# Tuning a nanobody against ThiS, swap by swap

The target was the thiamine biosynthesis protein ThiS from Bacteroidota: MEVIVNNERTPITSNKLSALLDQLNIKESKGVAVAINDRVLPKKHWPTQTLKDQDKVTIIRATQGG

The starting nanobody, numbered sequentially along its chain, was: QVQLVESGGGLVQAGGSLTLSCVASGRTKFIIVMGWFRQAPGKEREFVAAIDLIDGSTNYADSVKGRFTISRDDAKNTVYLQMNSLKPEETAVYYCAASLFDDDVPSDDMYQYWGQGTQVTVSS

Computed backbone of the complex, before any changes:
């Protein structure tokens, strides 16, 4: 199945959001925001969130100052 | 791009009340937290209050608990700060701020969008 991450088609083997974040090498949640189909997902819901084929996933990272 | 516009500031006697408003416009669909900071002359900007726009939970600085109330009107993209029992030392510019992240809510470096500020002056 695949999802659309920041407008790019992304093949996935697991339907778990946590697995997608691991696949994208996102190791920590601080300074990261996720929206699914344009709805922001609070971090407390990340561990239990599943994905459907063709879900739109928006990942936003904070810009860190030096 | 997000714009924040504060209103409701002004001059008030000690013990008095004011309500501040902050209207958010632009690309607001990903904002998860809105809040208020204040800065008195010669002091560092300090956290006042914030509200999570998803679950409605609130966070207050200890110095304002019980006197200030933050609330929201999602239909108007507006957040309010009701300030009661105002003290002269609360004279400051009050800034609305918005964040895309639900980390470390009292920390000002977690907020990406800031208003121009509204002056609150509490006379003794």
């Amino acid at each position: 199945m695949e999802v659309i991450v920041n407008n790019e088609r992304t093949p996935i083997t697991s339907n778990k959001l946590s697995a997608l974040l691991d696949q994208l090498n996102i190791k920590e949640s601080k300074g990261v925001a996720v929206a699914i189909n344009d709805r922001v997902l609070p971090k407390k819901h990340w561990p239990t969130q599943t994905l459907k084929d063709q879900d739109k996933v928006t990942i936003i990272r904070a810009t860190q100052g030096g | 791009q997000v714009q924040l516009v504060e209103s409701g500031g002004g001059l008030v006697q000690a013990g008095g009340s004011l309500t501040l408003s902050c209207v958010a416009s632009g690309r607001t669909k990903f904002i998860i937290v809105m809040g208020w900071f204040r800065q008195a002359p010669g002091k560092e900007r300090e956290f006042v209050a914030a509200i999570d726009l998803i679950d409605g939970s609130t966070n207050y600085a200890d110095s304002v608990k019980g006197r200030f109330t933050i609330s929201r009107d999602d239909a108007k993209n507006t957040v309010y700060l009701q300030m009661n029992s105002l003290k002269p030392e609360e004279t400051a510019v009050y800034y609305c701020a918005a964040s895309l992240f639900d980390d470390d809510v009292p920390s000002d470096d977690m907020y990406q969008y800031w208003g121009q500020g509204t002056q609150v002056t509490v006379s003794s």

Every structure and binding outcome here was computed, and none was measured.

## Step 1: K29G/L100S/F101A

These swaps shrank one CDR1 and two CDR3 side chains, whose contacts were unknown because the starting nanobody could not be reliably docked. Predicted recognition of the target was poorer. The variant had no dependable pose either, so no contact explained the drop, and the baseline remained the starting design.

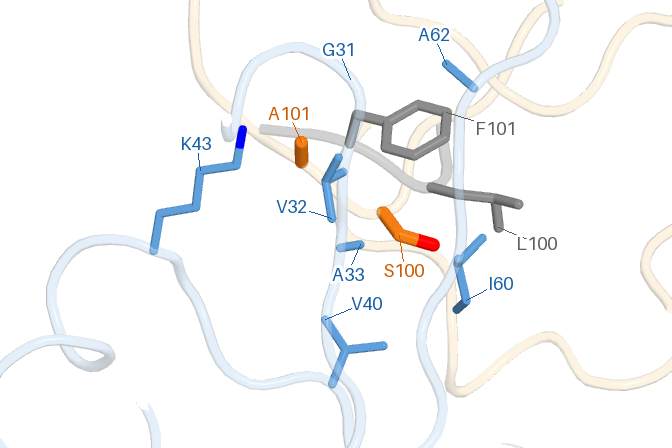
L100S and F101A near target G31, V32, A33 and I60, with old side chains gray, new ones orange and target residues blue. Here and below, any dashes link polar atoms that lie close in one sampled model; some don't hold up in repeat predictions, and the text doesn't count them.

## Step 2: D55V

D55, in CDR2, likewise had no assignable contacts. Set against the baseline, the valine variant had superior predicted binding and took its place. A credible pose emerged, with V55 against target P42 and K44. A small nonpolar group probably suited the proline ring and the lysine's hydrocarbon stem.

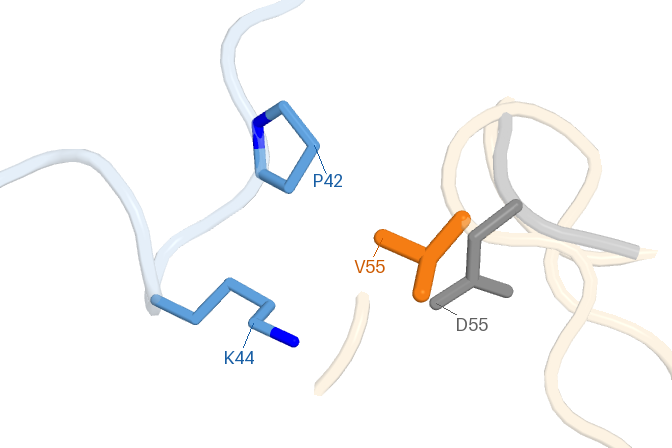
D55V beside target P42 and K44.

## Step 3: I32Q

In CDR1, I32 rested against target V40 and P42. With glutamine, the binder's modelled hold was stronger, and the swap was kept. Q32 touched only V40, which binder I54 now reached too. The loops may have settled differently, but the contacts did not clearly explain the gain.

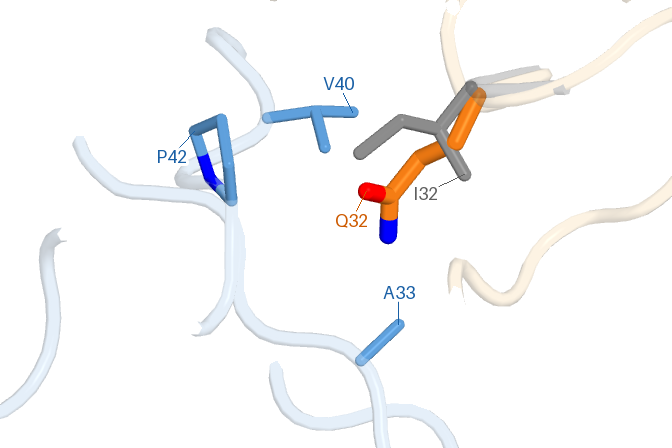
I32Q with target A33, V40 and P42.

## Step 4: F101A

The CDR3 ring of F101 lay across target G31, V32, A33, I60, R61 and A62. Trimming it to alanine was a setback for predicted binding. A101 reached only G31 and binder D102 lost its salt bridge to target K43, although binder Q112 picked up target A62. A methyl group apparently could not cover this broad, largely nonpolar patch.

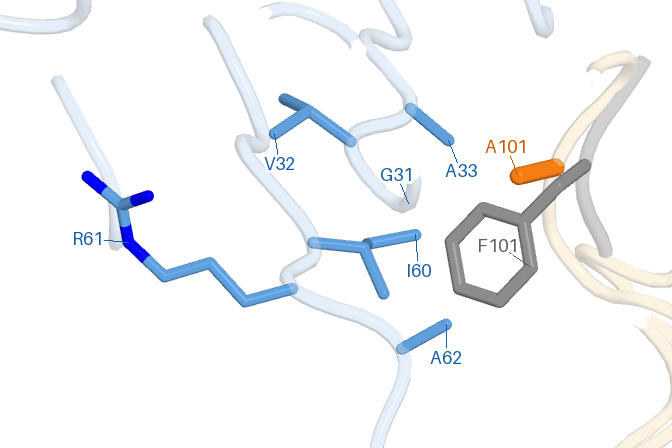
F101A against target G31, V32, A33, I60, R61 and A62.

## Step 5: D103L

In CDR3, D103 leaned on target K30, hydrogen-bonded to the backbone of G31 and formed a salt bridge with K43. Carrying leucine, the modelled complex appeared far less stable than the baseline, and the pose became unreliable. Leucine offers neither charge nor side-chain hydrogen bonds, which this lysine-flanked site probably needed.

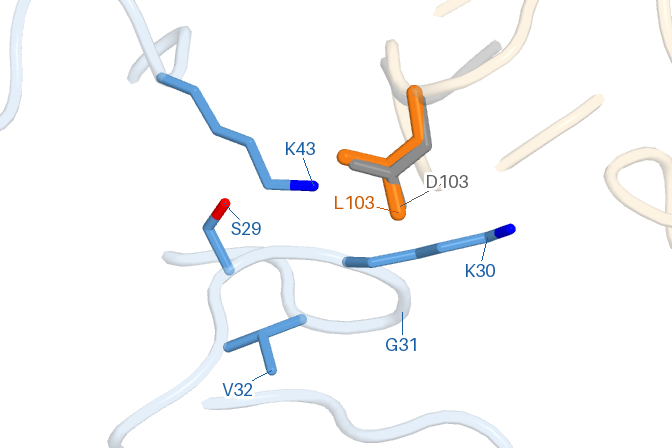
D103L laid onto the earlier pose, near target K30, G31 and K43.

## Step 6: D102E

Binder D102 nestled against target K43, making a salt bridge and a hydrogen bond to its backbone. In the glutamate variant, predicted recognition was better, and this became the baseline.

E102 kept the packing and hydrogen bond but not the salt bridge. Binder F30 also left target V40, and binder K29 came near the like-charged target K56. The longer side chain may have fitted more comfortably, but these changes offered no obvious reason for a gain.

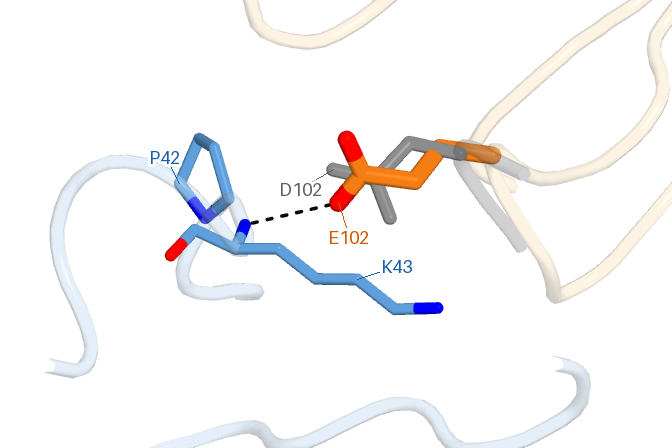
D102E next to target P42 and K43.

## Step 7: Q112L

Q112, late in CDR3, had no lasting contact with the target. The leucine variant's computed binding was inferior to the baseline's. L112 found no partner either, and binder L100 settled onto target I60, so the contacts left the loss unexplained.

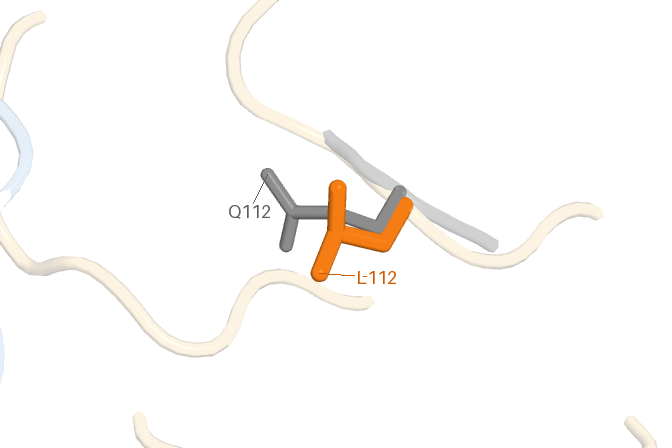
Q112L, with no target residue close enough to draw.

## Step 8: E102Y

Binder E102 lay against target K43 and hydrogen-bonded to its backbone. With tyrosine there, the predicted hold was much weaker. No trustworthy pose remained, perhaps because a bulky neutral ring was a poor substitute for an acid beside that lysine.

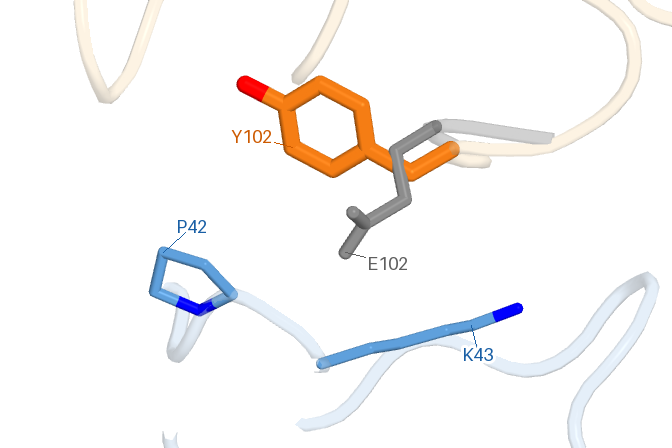
E102Y laid onto the earlier pose, by target P42 and K43.

## Step 9: V55D/L100N/E102D

Binder V55 touched target P42, L100 in CDR3 grazed A33 and I60, and E102 engaged K43. Together, the swaps were a large setback for predicted binding.

D55 and D102 formed salt bridges with target K44 and K43, and N100 met I60. However, the P42 contact at 55 and the backbone hydrogen bond at 102 disappeared, as did binder D104's salt bridge to target K30. Undoing two earlier gains plausibly contributed, though no single swap could be blamed. New salt bridges did not guarantee a better design.

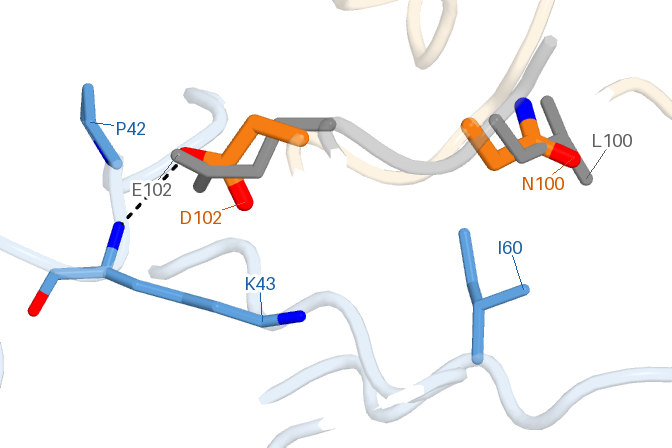
L100N and E102D with target P42, K43 and I60.

## Step 10: E102W

This swap put the largest aromatic side chain in place of binder E102, the partner of target K43. The modelled complex appeared far less stable than the baseline. As with tyrosine, the docking became uncertain, suggesting again that added bulk, lost charge or both were to blame.

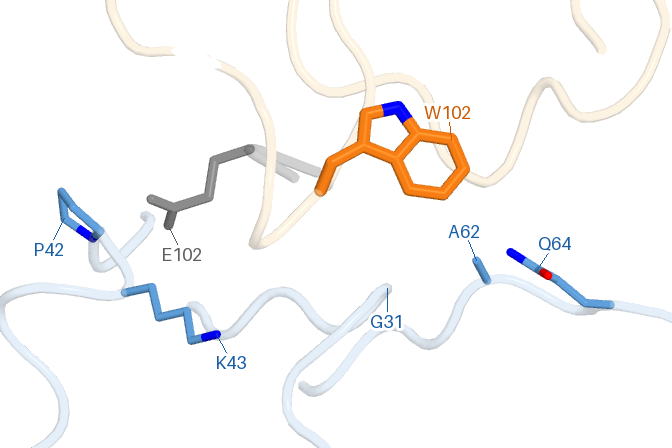
E102W near target G31, P42, K43 and A62.

## Step 11: D109S

D109, in CDR3, made no consistent target contact. With serine, predicted recognition was intact but no better, so the baseline stayed. S109 also lacked a partner, while binder L100 moved against target I60. The charge at 109 seemed dispensable.

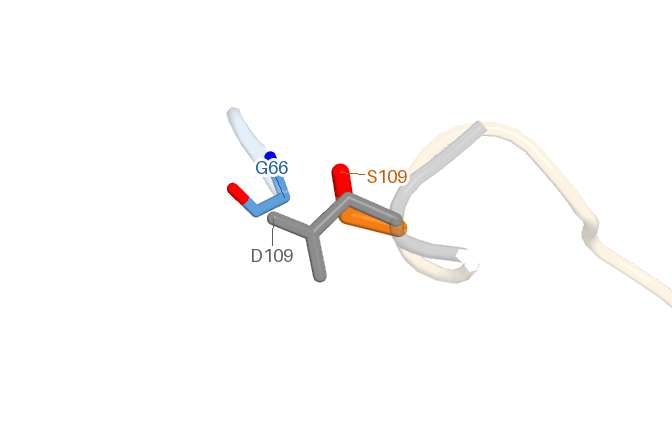
D109S with target G66.

## Step 12: F30E

In CDR1, F30 covered target A35, D38, T58 and I60. The glutamate variant's predicted binding was far inferior to the baseline's, and it could not be placed with confidence. The swap probably stripped away nonpolar packing while bringing a negative charge close to target D38.

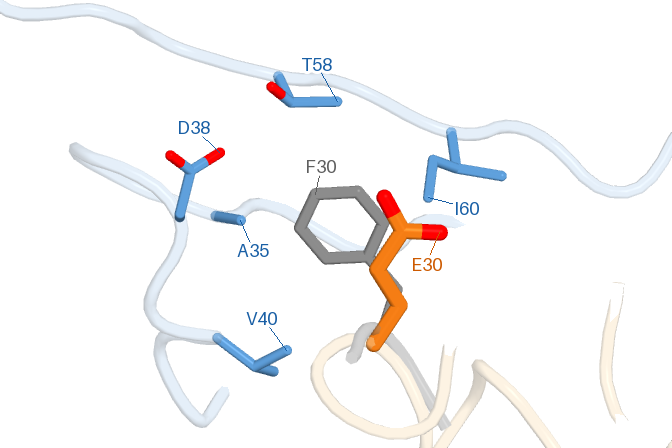
F30E among target A35, D38, V40, T58 and I60.

## Step 13: M110L

M110, in CDR3, only brushed target G31. With leucine, the computed hold was weaker. L110 made no lasting contact and binder D104 lost its salt bridge to target K30, although binder L100 gained target I60. The branched side chain may have shifted the loop.

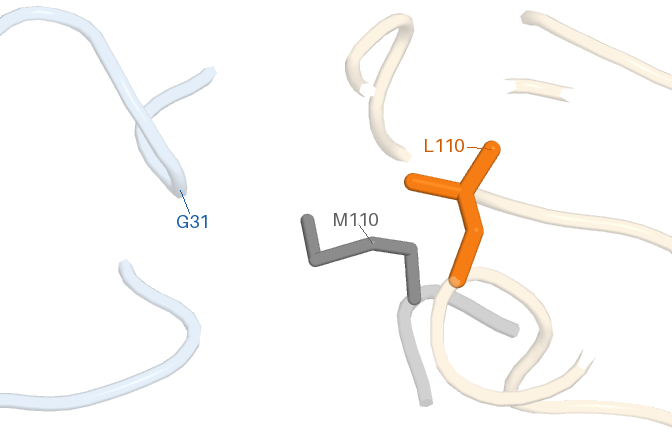
M110L near target G31.

## Step 14: D103N

Asparagine kept the shape of binder D103, which contacted target K30, G31 and K43, but removed its charge. It was a major setback for predicted binding, leaving no reliable pose. Since a neutral look-alike fared as leucine had, the negative charge itself probably mattered.

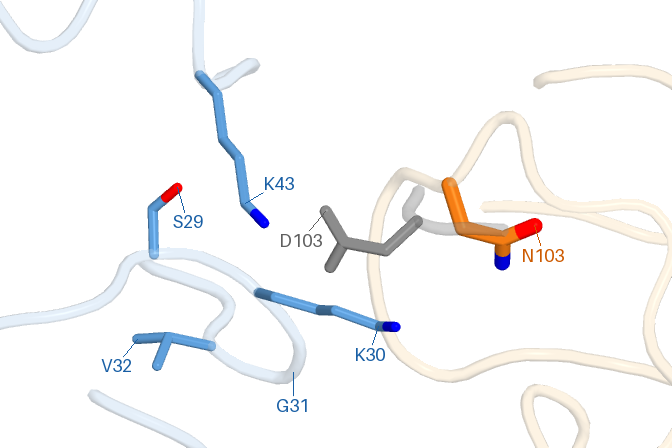
D103N laid onto the earlier pose, near target K30, G31 and K43.

## Step 15: K29G/L100P/D109S

Binder K29 packed and formed a salt bridge with target D38 but sat near the like-charged K56. Binder L100 skimmed target A33 and I60, and D109 had no regular partner. Carrying all three swaps, the modelled complex appeared more stable and became the baseline.

G29 made a backbone-to-backbone hydrogen bond with target V40, P100 rested on I60, and S109 stayed free. Binder R27 took over both the D38 salt bridge and the proximity to K56. Binder Q32 moved from target V40 to P42, V55 left P42, and D104 lost its bridge to K30.

Glycine may have let CDR1 approach more closely while proline stiffened CDR3. D109S alone had been neutral, hinting at the other two, but neither was isolated. K29G had also featured in step 1, with different partners and a different result.

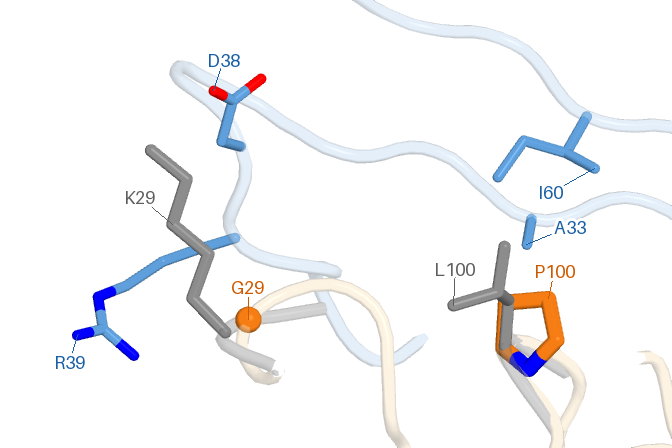
K29G and L100P, with the old binder laid onto the new pose, near target A33, D38, R39 and I60.

## Step 16: D108E

D108, in CDR3, had no persistent contact with the target. With glutamate, predicted recognition was essentially unchanged, and the swap was not kept. E108 made no contact either, so the extra length seemed irrelevant.

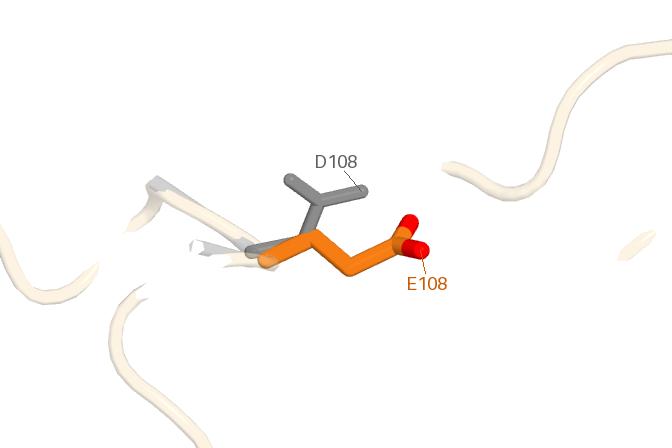
D108E, with no target residue close enough to draw.

## Step 17: S99T

S99, early in CDR3, did not regularly touch the target. The threonine variant's computed binding was indistinguishable from that of the baseline, which stayed. The added methyl group apparently had nothing on the target to reach.

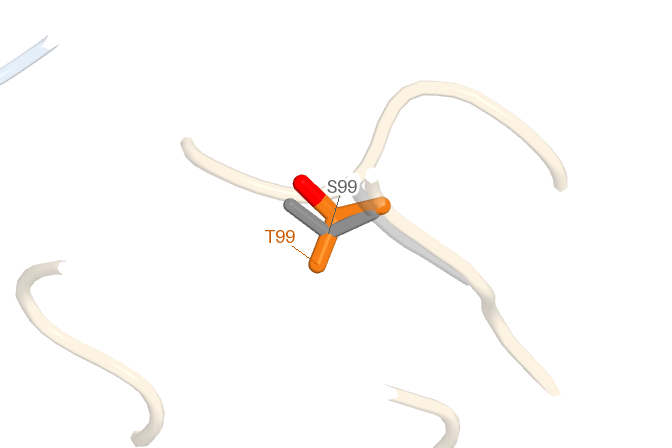
S99T, with no target residue close enough to draw.

## Step 18: L53T

L53, in CDR2, had no settled partner on the target. With threonine, the predicted hold was about the same, and the baseline stood. T53 remained out of contact, and binder V55 returned to target P42 without evident benefit.

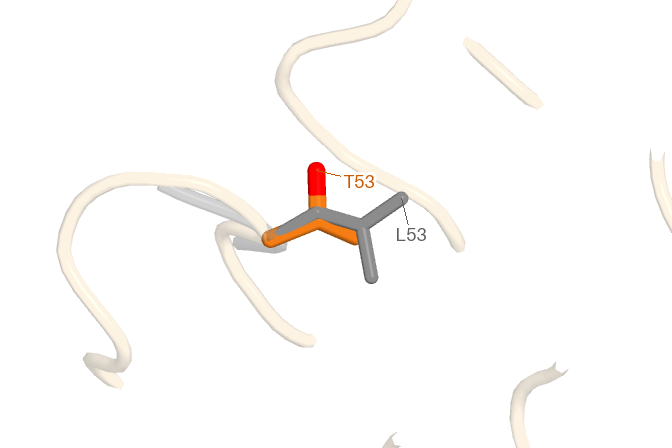
L53T, with no target residue close enough to draw.

## What ThiS wants from a binder

The best design came from step 15 and carried K29G/I32Q/D55V/L100P/D102E/D109S. Its modelled interface was confident, and its predicted binding was far better than the start's.

Final sequence: QVQLVESGGGLVQAGGSLTLSCVASGRTGFIQVMGWFRQAPGKEREFVAAIDLIVGSTNYADSVKGRFTISRDDAKNTVYLQMNSLKPEETAVYYCAASPFEDDVPSDSMYQYWGQGTQVTVSS

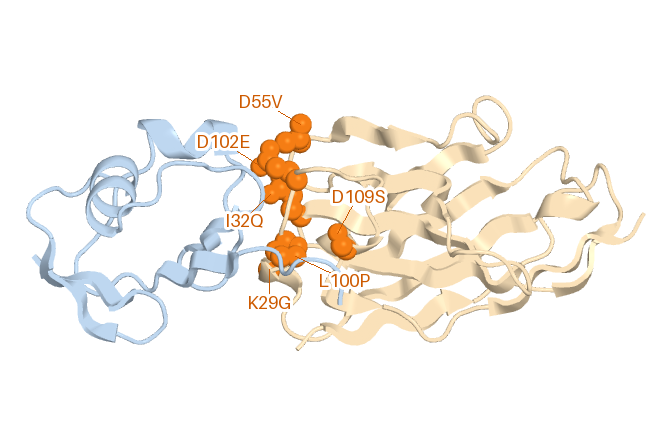
The final complex, with the target pale blue, the binder pale orange and side chains that differ from the start as orange spheres.

The predictions favored two aromatic anchors on the binder: F30 over target A35, D38, T58 and I60, and F101 across G31 to A33 and I60 to A62. Beside them they favored two acids, with D103 engaging target K30, K43 and the G31 backbone, and E102 lying against K43 and bonding to its backbone.

Around that core, the preferred binder had G29 backbone-bonded to target V40, R27 paired with D38, Q32 and I54 on P42, P100 on I60 and M110 on A62. Valine beat aspartate at binder position 55, although its contact did not persist. The swaps tried singly at 53, 99, 108 and 109 made little difference.

The predictions argued against shrinking binder F101, making F30 acidic, neutralizing D103, or putting large aromatics at 102 or leucine at 110 or 112. Overall, they favored covering the target's nonpolar patches, keeping acids beside K43 and preserving backbone hydrogen bonds over simply collecting salt bridges.